Substitutions in a minibinder against a Thermincola Se/S carrier-like protein

The starting design is a helical minibinder of 71 residues, modelled with its first and third helices against the putative Se/S carrier protein-like domain-containing protein from Thermincola. Every structure here is computed, as is every verdict on whether binding goes up, goes down or holds; nothing is measured.

Target sequence: MLQDIFNLTEFCVITFPNTQSALQAEKILTEEGAEFVLIPTPREISASCGLAVKCSRSNSERYLQILKAKRVPCGDTHYFNRPPRR

Starting design: QSDLEKAYLAFKAFAKAFYNGESEEEIVRGLARETRGFSPEAYEYLEEYFEDADDDMQELYRLYQEFIRRQ

Folding the sequences together gives this model.
């Protein structure tokens, strides 16, 4: 459920070099039935694209492999441990 | 369906329009259309999304807020 992903306290943020790649990743991960949300890139991350993927830490490697197999350019993956804002 | 999902879908539609090069007016009017009838909680979730957004998106959000306030 999207609510579960929004409420994660331990999560990964996958960044992208440009918006096209971020939106392409959103489409591919949705088609694969992945559990993720598209978010504004956290301000703590210096990135060229303002959109990122938030997902569970346990799923991040699998999602990165899916995106690499589909030749979607990805930036760095960042790990967070903080309470959700709401 | 939920207020959180509604806000997420509205933000996603906004981001696609913004990065597809739509004009400021088209983006603002589109967001106003997507958010028509939101509960106060849905508006709060939407605001949280834009609080973390980059400066360009935040400026458009301010214009959106002005637009809906005048409606």
């Amino acid at each position: 459920m999207l609510q579960d992903i929004f409420n994660l306290t331990e999560f990964c943020v996958i960044t992208f070099p440009n918006t096209q790649s971020a939106l392409q990743a959103e489409k591919i991960l949705t088609e694969e039935g992945a559990e993720f949300v598209l978010i504004p890139t956290p301000r703590e991350i210096s990135a060229s694209c303002g959109l990122a993927v938030k997902c569970s830490r346990s799923n991040s490697e699998r999602y990165l492999q899916i995106l690499k197999a589909k030749r979607v350019p990805c930036g760095d993956t960042h790990y967070f441990n903080r309470p959700p804002r709401r | 369906q939920s207020d959180l999902e509604k806000a997420y879908l509205a933000f996603k539609a906004f981001a696609k329009a913004f990065y597809n090069g739509e004009s400021e007016e088209e983006i603002v009017r589109g967001l106003a259309r997507e958010t028509r009838g939101f509960s106060p909680e849905a508006y709060e979730y939407l605001e949280e999304y834009f609080e973390d957004a980059d400066d360009d998106m935040q400026e458009l959000y301010r214009l959106y807020q002005e637009f809906i306030r005048r409606q």

Along the binder's helix 1, L4, E5 and Y8 meet L2 and F6 of the target's N-terminal helix. Y8 also lies along the target's strand at V37 and L38, hydrogen bonding to the L38 backbone. Binder F11 and A15 cover target L51, with F11 also on P40, while binder K12, K16 and Y19 meet E26, L23 and T19 of another target helix. From helix 3, Y49 rests on target F6, I39 and P40, and E44, E48 and E51 form salt bridges with the target's C-terminal R85 and R86.

Each trial alters the parent, meaning the best design so far, and is compared with it. Substitutions always refer to the binder.

Trial 1 makes Y19->D, which is expected to leave affinity about where it is. The tyrosine at this end of helix 1 lies against target T19 and L51, whereas the aspartate touches T19 and L23. The large ring seems dispensable in this setting, but the parent stays as it is.

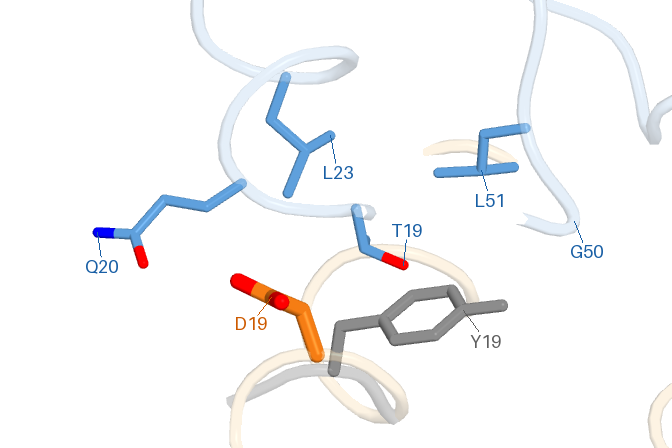
Y19->D beside target T19, L23 and L51, with the old side chain in gray, the new one in orange and target residues in blue. These views use one predicted model apiece and draw its polar contacts as dashes; some don't hold up in repeat predictions, and the text doesn't count them.

In trial 2, E48->T performs on a par with the parent in silico and is not kept. Threonine in helix 3 cannot replace the glutamate's salt bridge to target R86, and binder Y45 also leaves that arginine, while binder F11 picks up target I39. The ion pair may be worth little, as is common for exposed charges competing with water.

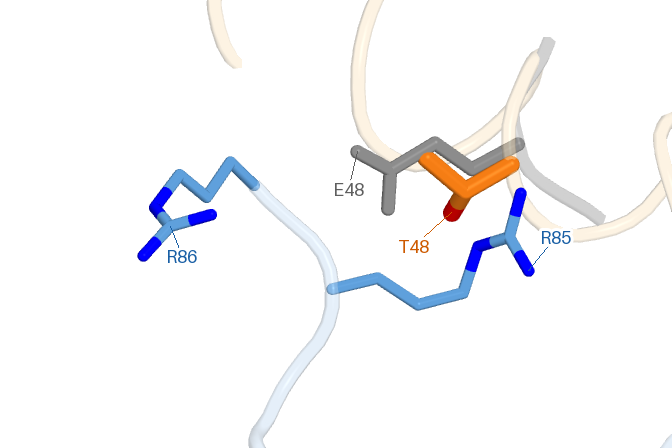
E48->T with target R85 and R86.

Trial 3 introduces D52->Y in the loop after helix 3, with no real change predicted in the stability of the complex. The aspartate touches target P40; the tyrosine instead lies against target R85 and hydrogen bonds to it. This looks like an even exchange, and D52 stays.

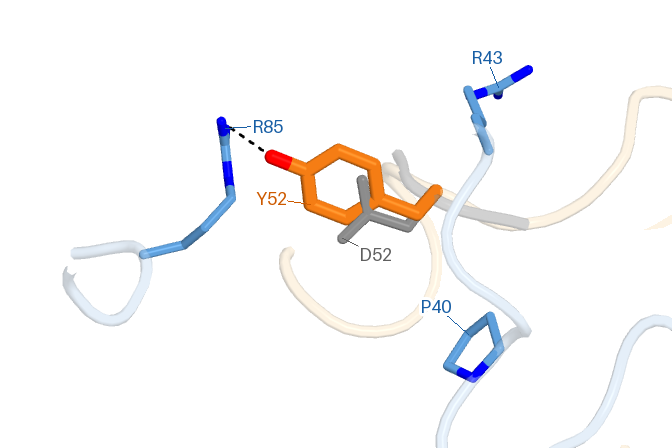
D52->Y with target P40, R43 and R85.

L4->F, in trial 4, is expected to enhance affinity greatly. Near the start of helix 1, leucine reaches only target F6, but phenylalanine spreads over L2, Q3 and F6. A broad aromatic ring probably covers this largely nonpolar patch more fully. Nearby, binder Y45 gains a hydrogen bond to target Q3 and binder E48 settles against F6, while binder E5 leaves L2. The backbone hydrogen bond to target R43 passes from binder E51 to A53. This design becomes the parent.

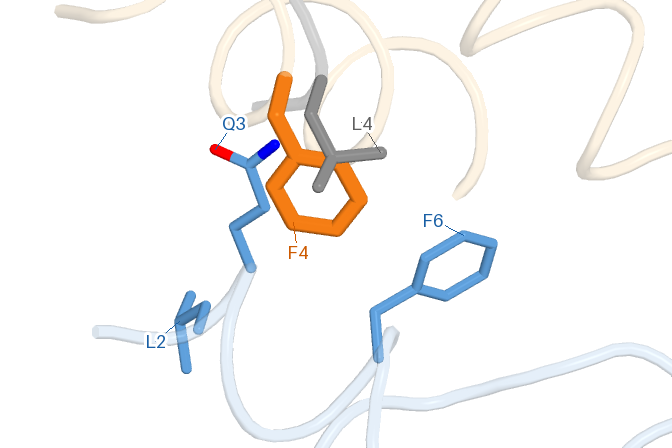
L4->F with target L2, Q3 and F6.

Trial 5 makes Y49->F in helix 3 and is predicted to stabilize the complex. In the parent, the tyrosine touches target F6, I39 and P40 and hydrogen bonds to the L38 backbone; phenylalanine keeps only F6. Elsewhere, binder F11 reaches target I39, Y45 rests on target Q3 and D52 pairs with target R82, while E48 leaves target R85. The shrinking contacts at position 49 do not explain the gain, though a hydroxyl may be costly to bury in such nonpolar surroundings. F49 is carried forward.

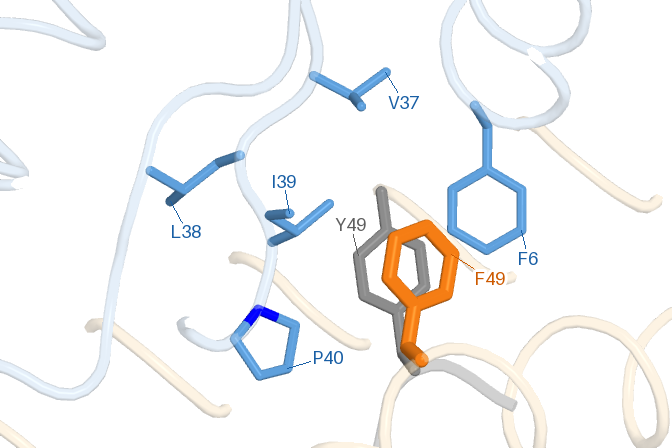
Y49->F with target F6, L38, I39 and P40.

Trial 6 combines Y19->D with D54->S, and the pair underperforms in silico. D19 hydrogen bonds to target T19 but gives up the tyrosine's contact with L51. In the loop, D54 only grazes target R43 and G50, and S54 only grazes T41. Binder D52 gains a backbone hydrogen bond with target R43, and binder M57 comes off target P40. Neither substitution is kept.

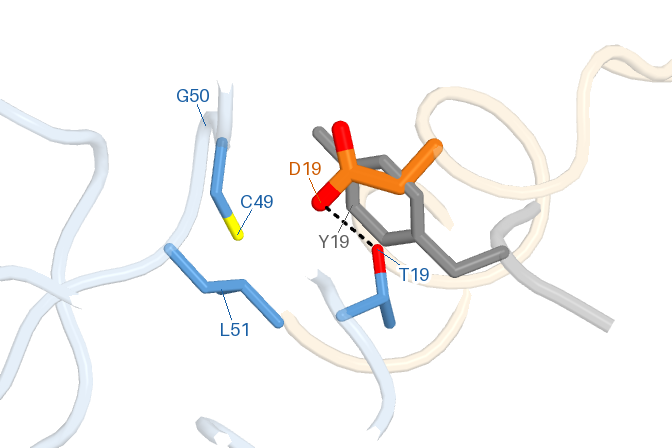
Y19->D with target T19, C49, G50 and L51.

Trial 7 takes Y19->D alone, which is expected to reduce affinity. Again the aspartate hydrogen bonds to target T19 and loses L51, and binder D52 gains its backbone bond with target R43. The serine of trial 6 is therefore not needed for a loss. Uncovering L51 may matter in this parent, although it carried no predicted cost in trial 1. Y19 stays.

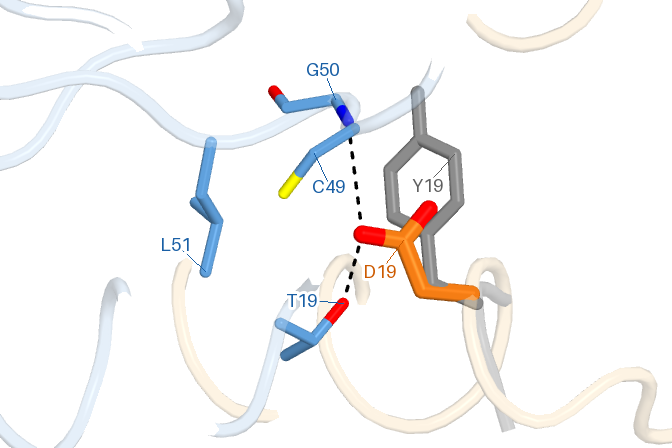
Y19->D with target T19, G50 and L51, the old binder laid onto the new pose.

With K16->I in helix 1, trial 8 is predicted to destabilize the complex. Lysine and isoleucine both rest against target L23, so the contacts offer no clear reason. Lysine's positive charge may suit the nearby target E26, but the parent shows no steady salt bridge between them. The lysine is retained.

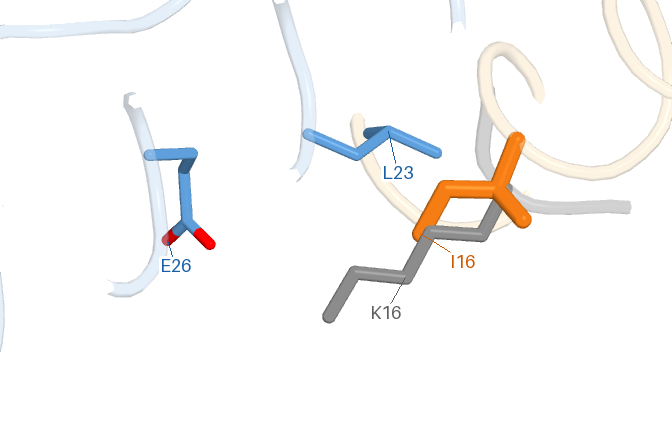
K16->I with target L23 and E26.

Trial 9 joins K16->I and Y19->D, and comes out level with the parent in silico. I16 still touches target L23. D19 loses L51 but now hydrogen bonds to the target's G50 backbone as well as to T19. Binder D52 adds contacts with target R43 and R82, and M57 leaves target P40. The better-anchored aspartate may be why two substitutions that are each unfavorable alone break even together. The parent is unchanged.

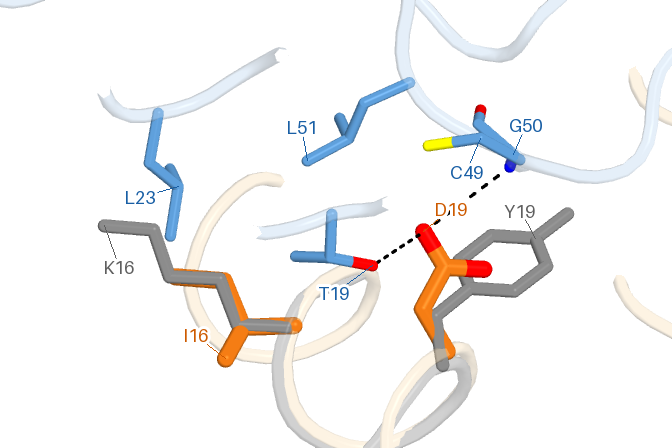
K16->I and Y19->D with target T19, L23, G50 and L51, the old binder laid onto the new pose.

In trial 10, F11->G and D54->L together are expected to enhance affinity. Glycine, in the middle of helix 1, gives up all of the ring's contacts with target I39, P40 and L51, while L54 rests against target R43, which the aspartate only brushed. The interface rearranges: binder K16 pairs with target E26, the Y19 backbone hydrogen bonds to target T19, and F49 reaches target I39. Binder Y8, A15 and Y45 lose their packing on target L38, L51 and Q3, respectively. This trial alone cannot divide the credit, and both substitutions pass into the parent.

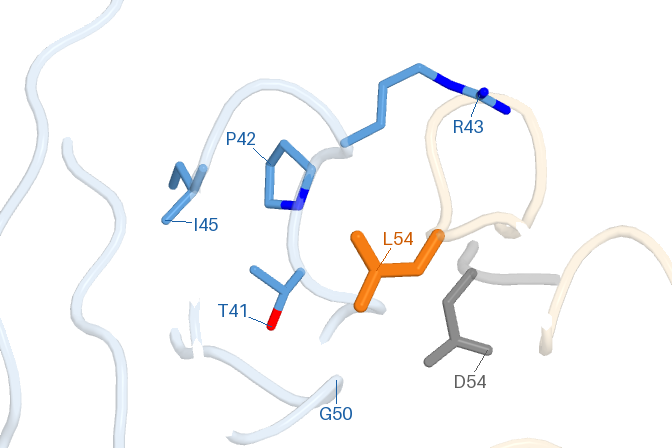
D54->L with target T41, P42, R43 and G50.

Trial 11 applies G11->F and underperforms the parent in silico. Unlike glycine, the ring touches target P40 and L51, and binder Y8 and A15 regain L38 and L51. However, binder F49 loses target I39 and P40, and the Y19 backbone loses its bond to target T19. This isolates a benefit of glycine over phenylalanine. Although glycine usually weakens a helix, the room it leaves here probably lets other residues seat better. G11 stays.

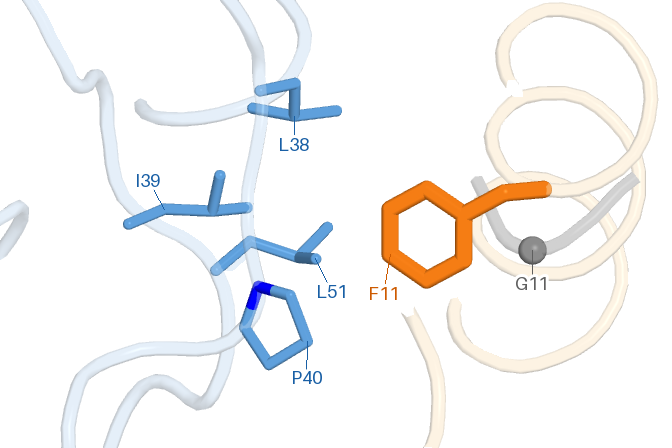
G11->F with target L38, I39, P40 and L51.

Trial 12 brings together Y19->M, F49->V and F50->T, and is predicted to destabilize the complex severely. Methionine keeps the tyrosine's packing on target T19, G50 and L51, but the backbone hydrogen bond to T19 goes. V49 touches target F6 instead of I39 and P40, T50 loses the phenylalanine's light touch on P40, and binder L54 leaves target R43. Two smaller, beta-branched residues in helix 3 may both uncover the target and weaken the helix, though no single substitution can be blamed. All are discarded.

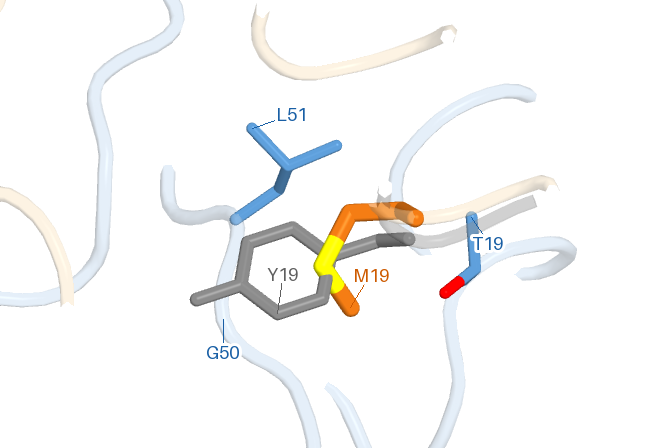
Y19->M with target T19, G50 and L51.

Y19->D, I27->T and L54->S make up trial 13, which outperforms the parent in silico. This time the aspartate keeps the backbone bond to target T19 and the packing on T19, G50 and L51. It adds contact with target C49 and hydrogen bonds to T19 and the G50 backbone. Position 27, in helix 2, has no lasting contact with the target before or after, and S54 merely skims target T41 and R43 where leucine packed on R43. Binder K16 gains target L51, and F50 and M57 settle on target P40. Perhaps the room at G11 lets the short aspartate bond without uncovering L51, but its share is not isolated. All three are carried forward.

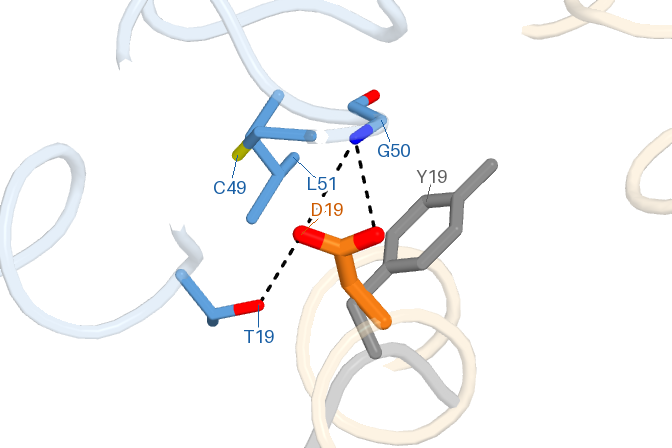
Y19->D with target T19, C49, G50 and L51.

Trial 14 makes D19->Y, Y45->D and E48->D, with affinity expected to stay much the same. Y19 keeps target G50, L51 and the backbone bond to T19, but lacks the aspartate's other hydrogen bonds. In helix 3, D45 loses the tyrosine's contacts with target Q3 and R86, while D48 stays on F6, touches R85 and pairs with R86. Binder K16 and M57 leave target L51 and P40. Gains may offset losses, and aspartate at 19 is evidently not essential. The parent stands.

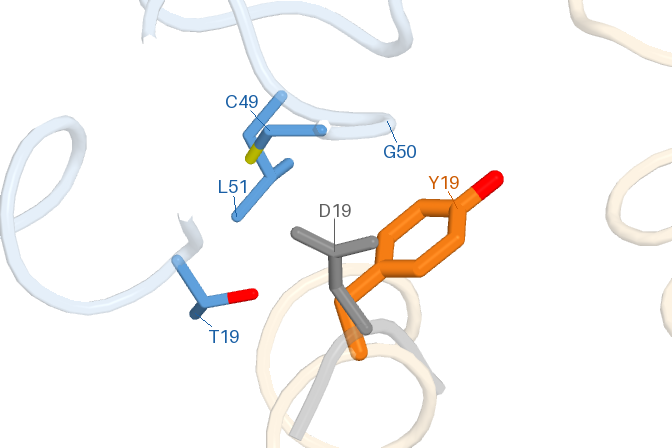
D19->Y with target T19, C49, G50 and L51.

In trial 15, E41->R, E48->Y and D52->A are predicted neither to stabilize nor to destabilize the complex. R41 loses the glutamate's salt bridge to target R86. Y48 keeps target F6 and adds R85, against which binder E51 no longer packs. A52 forfeits the salt bridges to target R82 and R85 but still hydrogen bonds to R43 through its backbone. These ion pairs appear replaceable, at least with the tyrosine present. Nothing is carried forward.

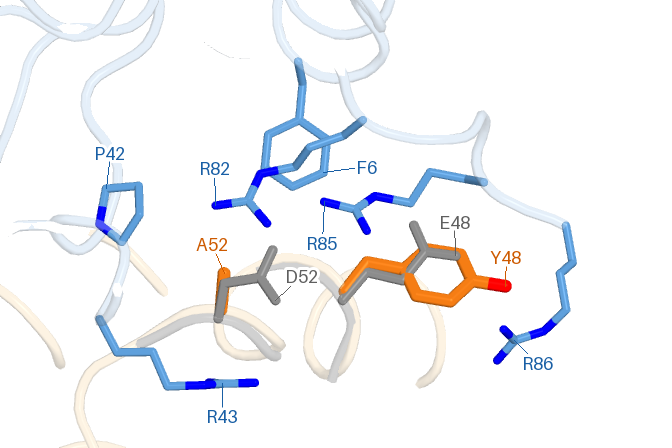
D52->A and E48->Y with target F6, R43, R82, R85 and R86.

Trial 16 pairs Y8->E with D52->R and is expected to reduce affinity sharply. Y8 lies on target L2 and V37 and hydrogen bonds to the L38 backbone, whereas glutamate scarcely reaches L2. R52 keeps the backbone bond with target R43 but replaces the salt bridges with a positive charge close to R82. Binder D19 also loses target L51. Loss of the aromatic anchor and charge repulsion are both plausible causes, and they cannot be separated. Both substitutions are dropped.

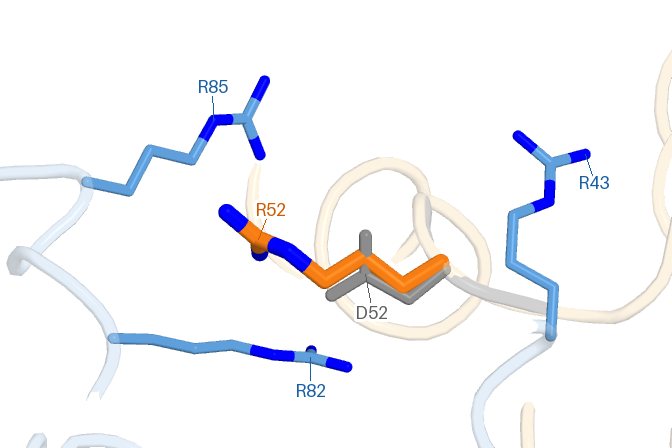
D52->R with target R43, R82 and R85.

Trial 17, with A15->F, F49->R and F50->Y, falls far below the parent in silico. Where alanine only brushes target L51, F15 presses on I39, P40 and L51. R49 leaves I39 and P40 for target F6 and a hydrogen bond to the L38 backbone, and Y50 loses P40. Binder K16 comes off target L51, and D19 loses its packing on G50 and its backbone bond to T19. The new ring may crowd the interface much as F11 seems to, and arginine is probably a poor match for a nonpolar site, but neither is tested alone. The parent is retained.

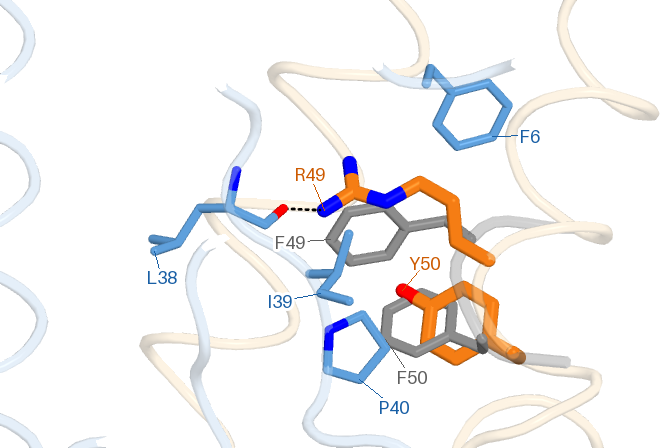
F49->R and F50->Y with target F6, L38, I39 and P40.

F49->L, in trial 18, is expected to preserve affinity. Leucine holds on to target I39 and P40 and adds F6; binder M57 gains target G50 as K16 loses target L51. The position seems to need a sizeable nonpolar side chain, not necessarily an aromatic one. F49 stays.

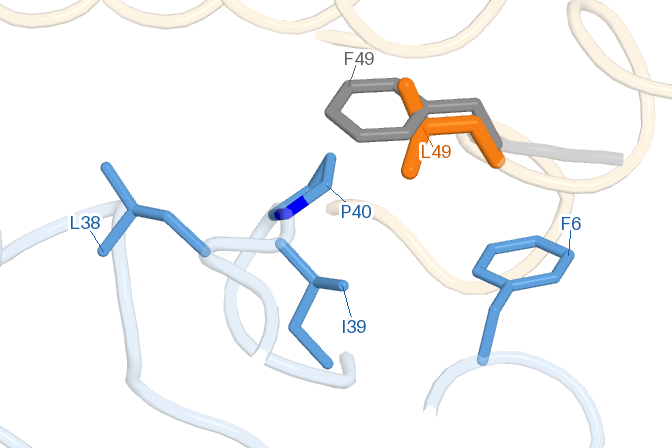
F49->L with target F6, I39 and P40.

Trial 19 makes A53->N in the loop and Q58->E in helix 4, and is predicted to destabilize the complex markedly. N53 stays on target P40 and adds a backbone hydrogen bond to R43, and E58 forms a salt bridge with R43, which glutamine hardly touched. Binder D52 loses its salt bridge to target R82, but trial 15 tolerates that loss, so the contacts do not account for so large a drop. Neither substitution is kept.

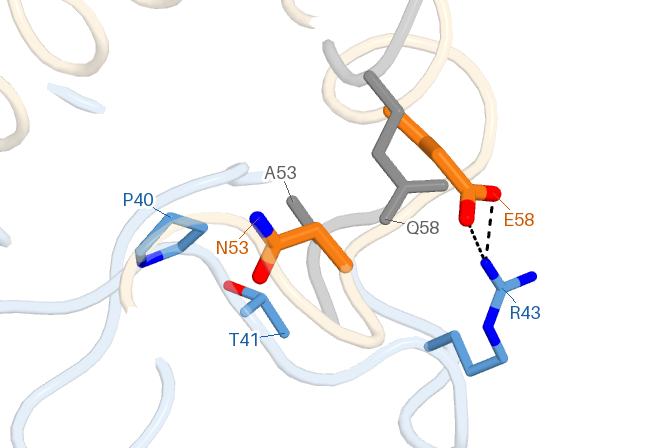
A53->N and Q58->E with target P40, T41 and R43.

The best design overall is that of trial 13, which differs from the start by L4->F, F11->G, Y19->D, I27->T, Y49->F and D54->S. It far outperforms the starting design in silico, and its interface is predicted with confidence.

Final design: QSDFEKAYLAGKAFAKAFDNGESEEETVRGLARETRGFSPEAYEYLEEFFEDASDDMQELYRLYQEFIRRQ

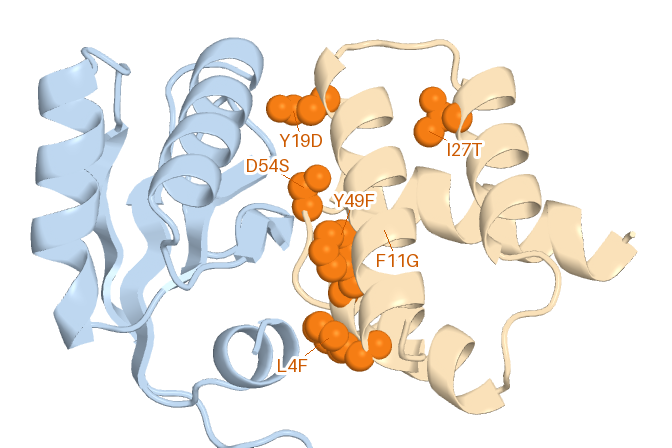
The whole final complex, with the target in pale blue, the binder in pale orange and side chains that differ from the start as orange spheres.

Against this target, the predictions favor well-fitted nonpolar packing over extra contacts. The clearest preference is for phenylalanine at binder position 4, covering target L2, Q3 and F6. Position 49 does best with a sizeable nonpolar residue near target I39 and P40: phenylalanine is favored over tyrosine, and leucine does about as well. Y8 is worth keeping along the target's strand, though its only replacement comes with a second substitution. Glycine is favored over phenylalanine at 11, and the preference for a small residue may extend to 15. K12 and K16 pair with target E26, and isoleucine alone at 16 is disfavored. Position 19 can take tyrosine or aspartate depending on its surroundings, with aspartate faring best when it bonds to target T19 and G50 while L51 stays covered.

Acidic residues at 41, 51 and 52 complement the target's C-terminal arginines, but individual salt bridges there look expendable. The largest predicted losses all come from combinations, so the cautions are tentative: avoid valine or arginine at 49, replacing F50 with a polar residue, glutamate at 8, a positive charge at 52, bulk at 15, and N53 together with E58.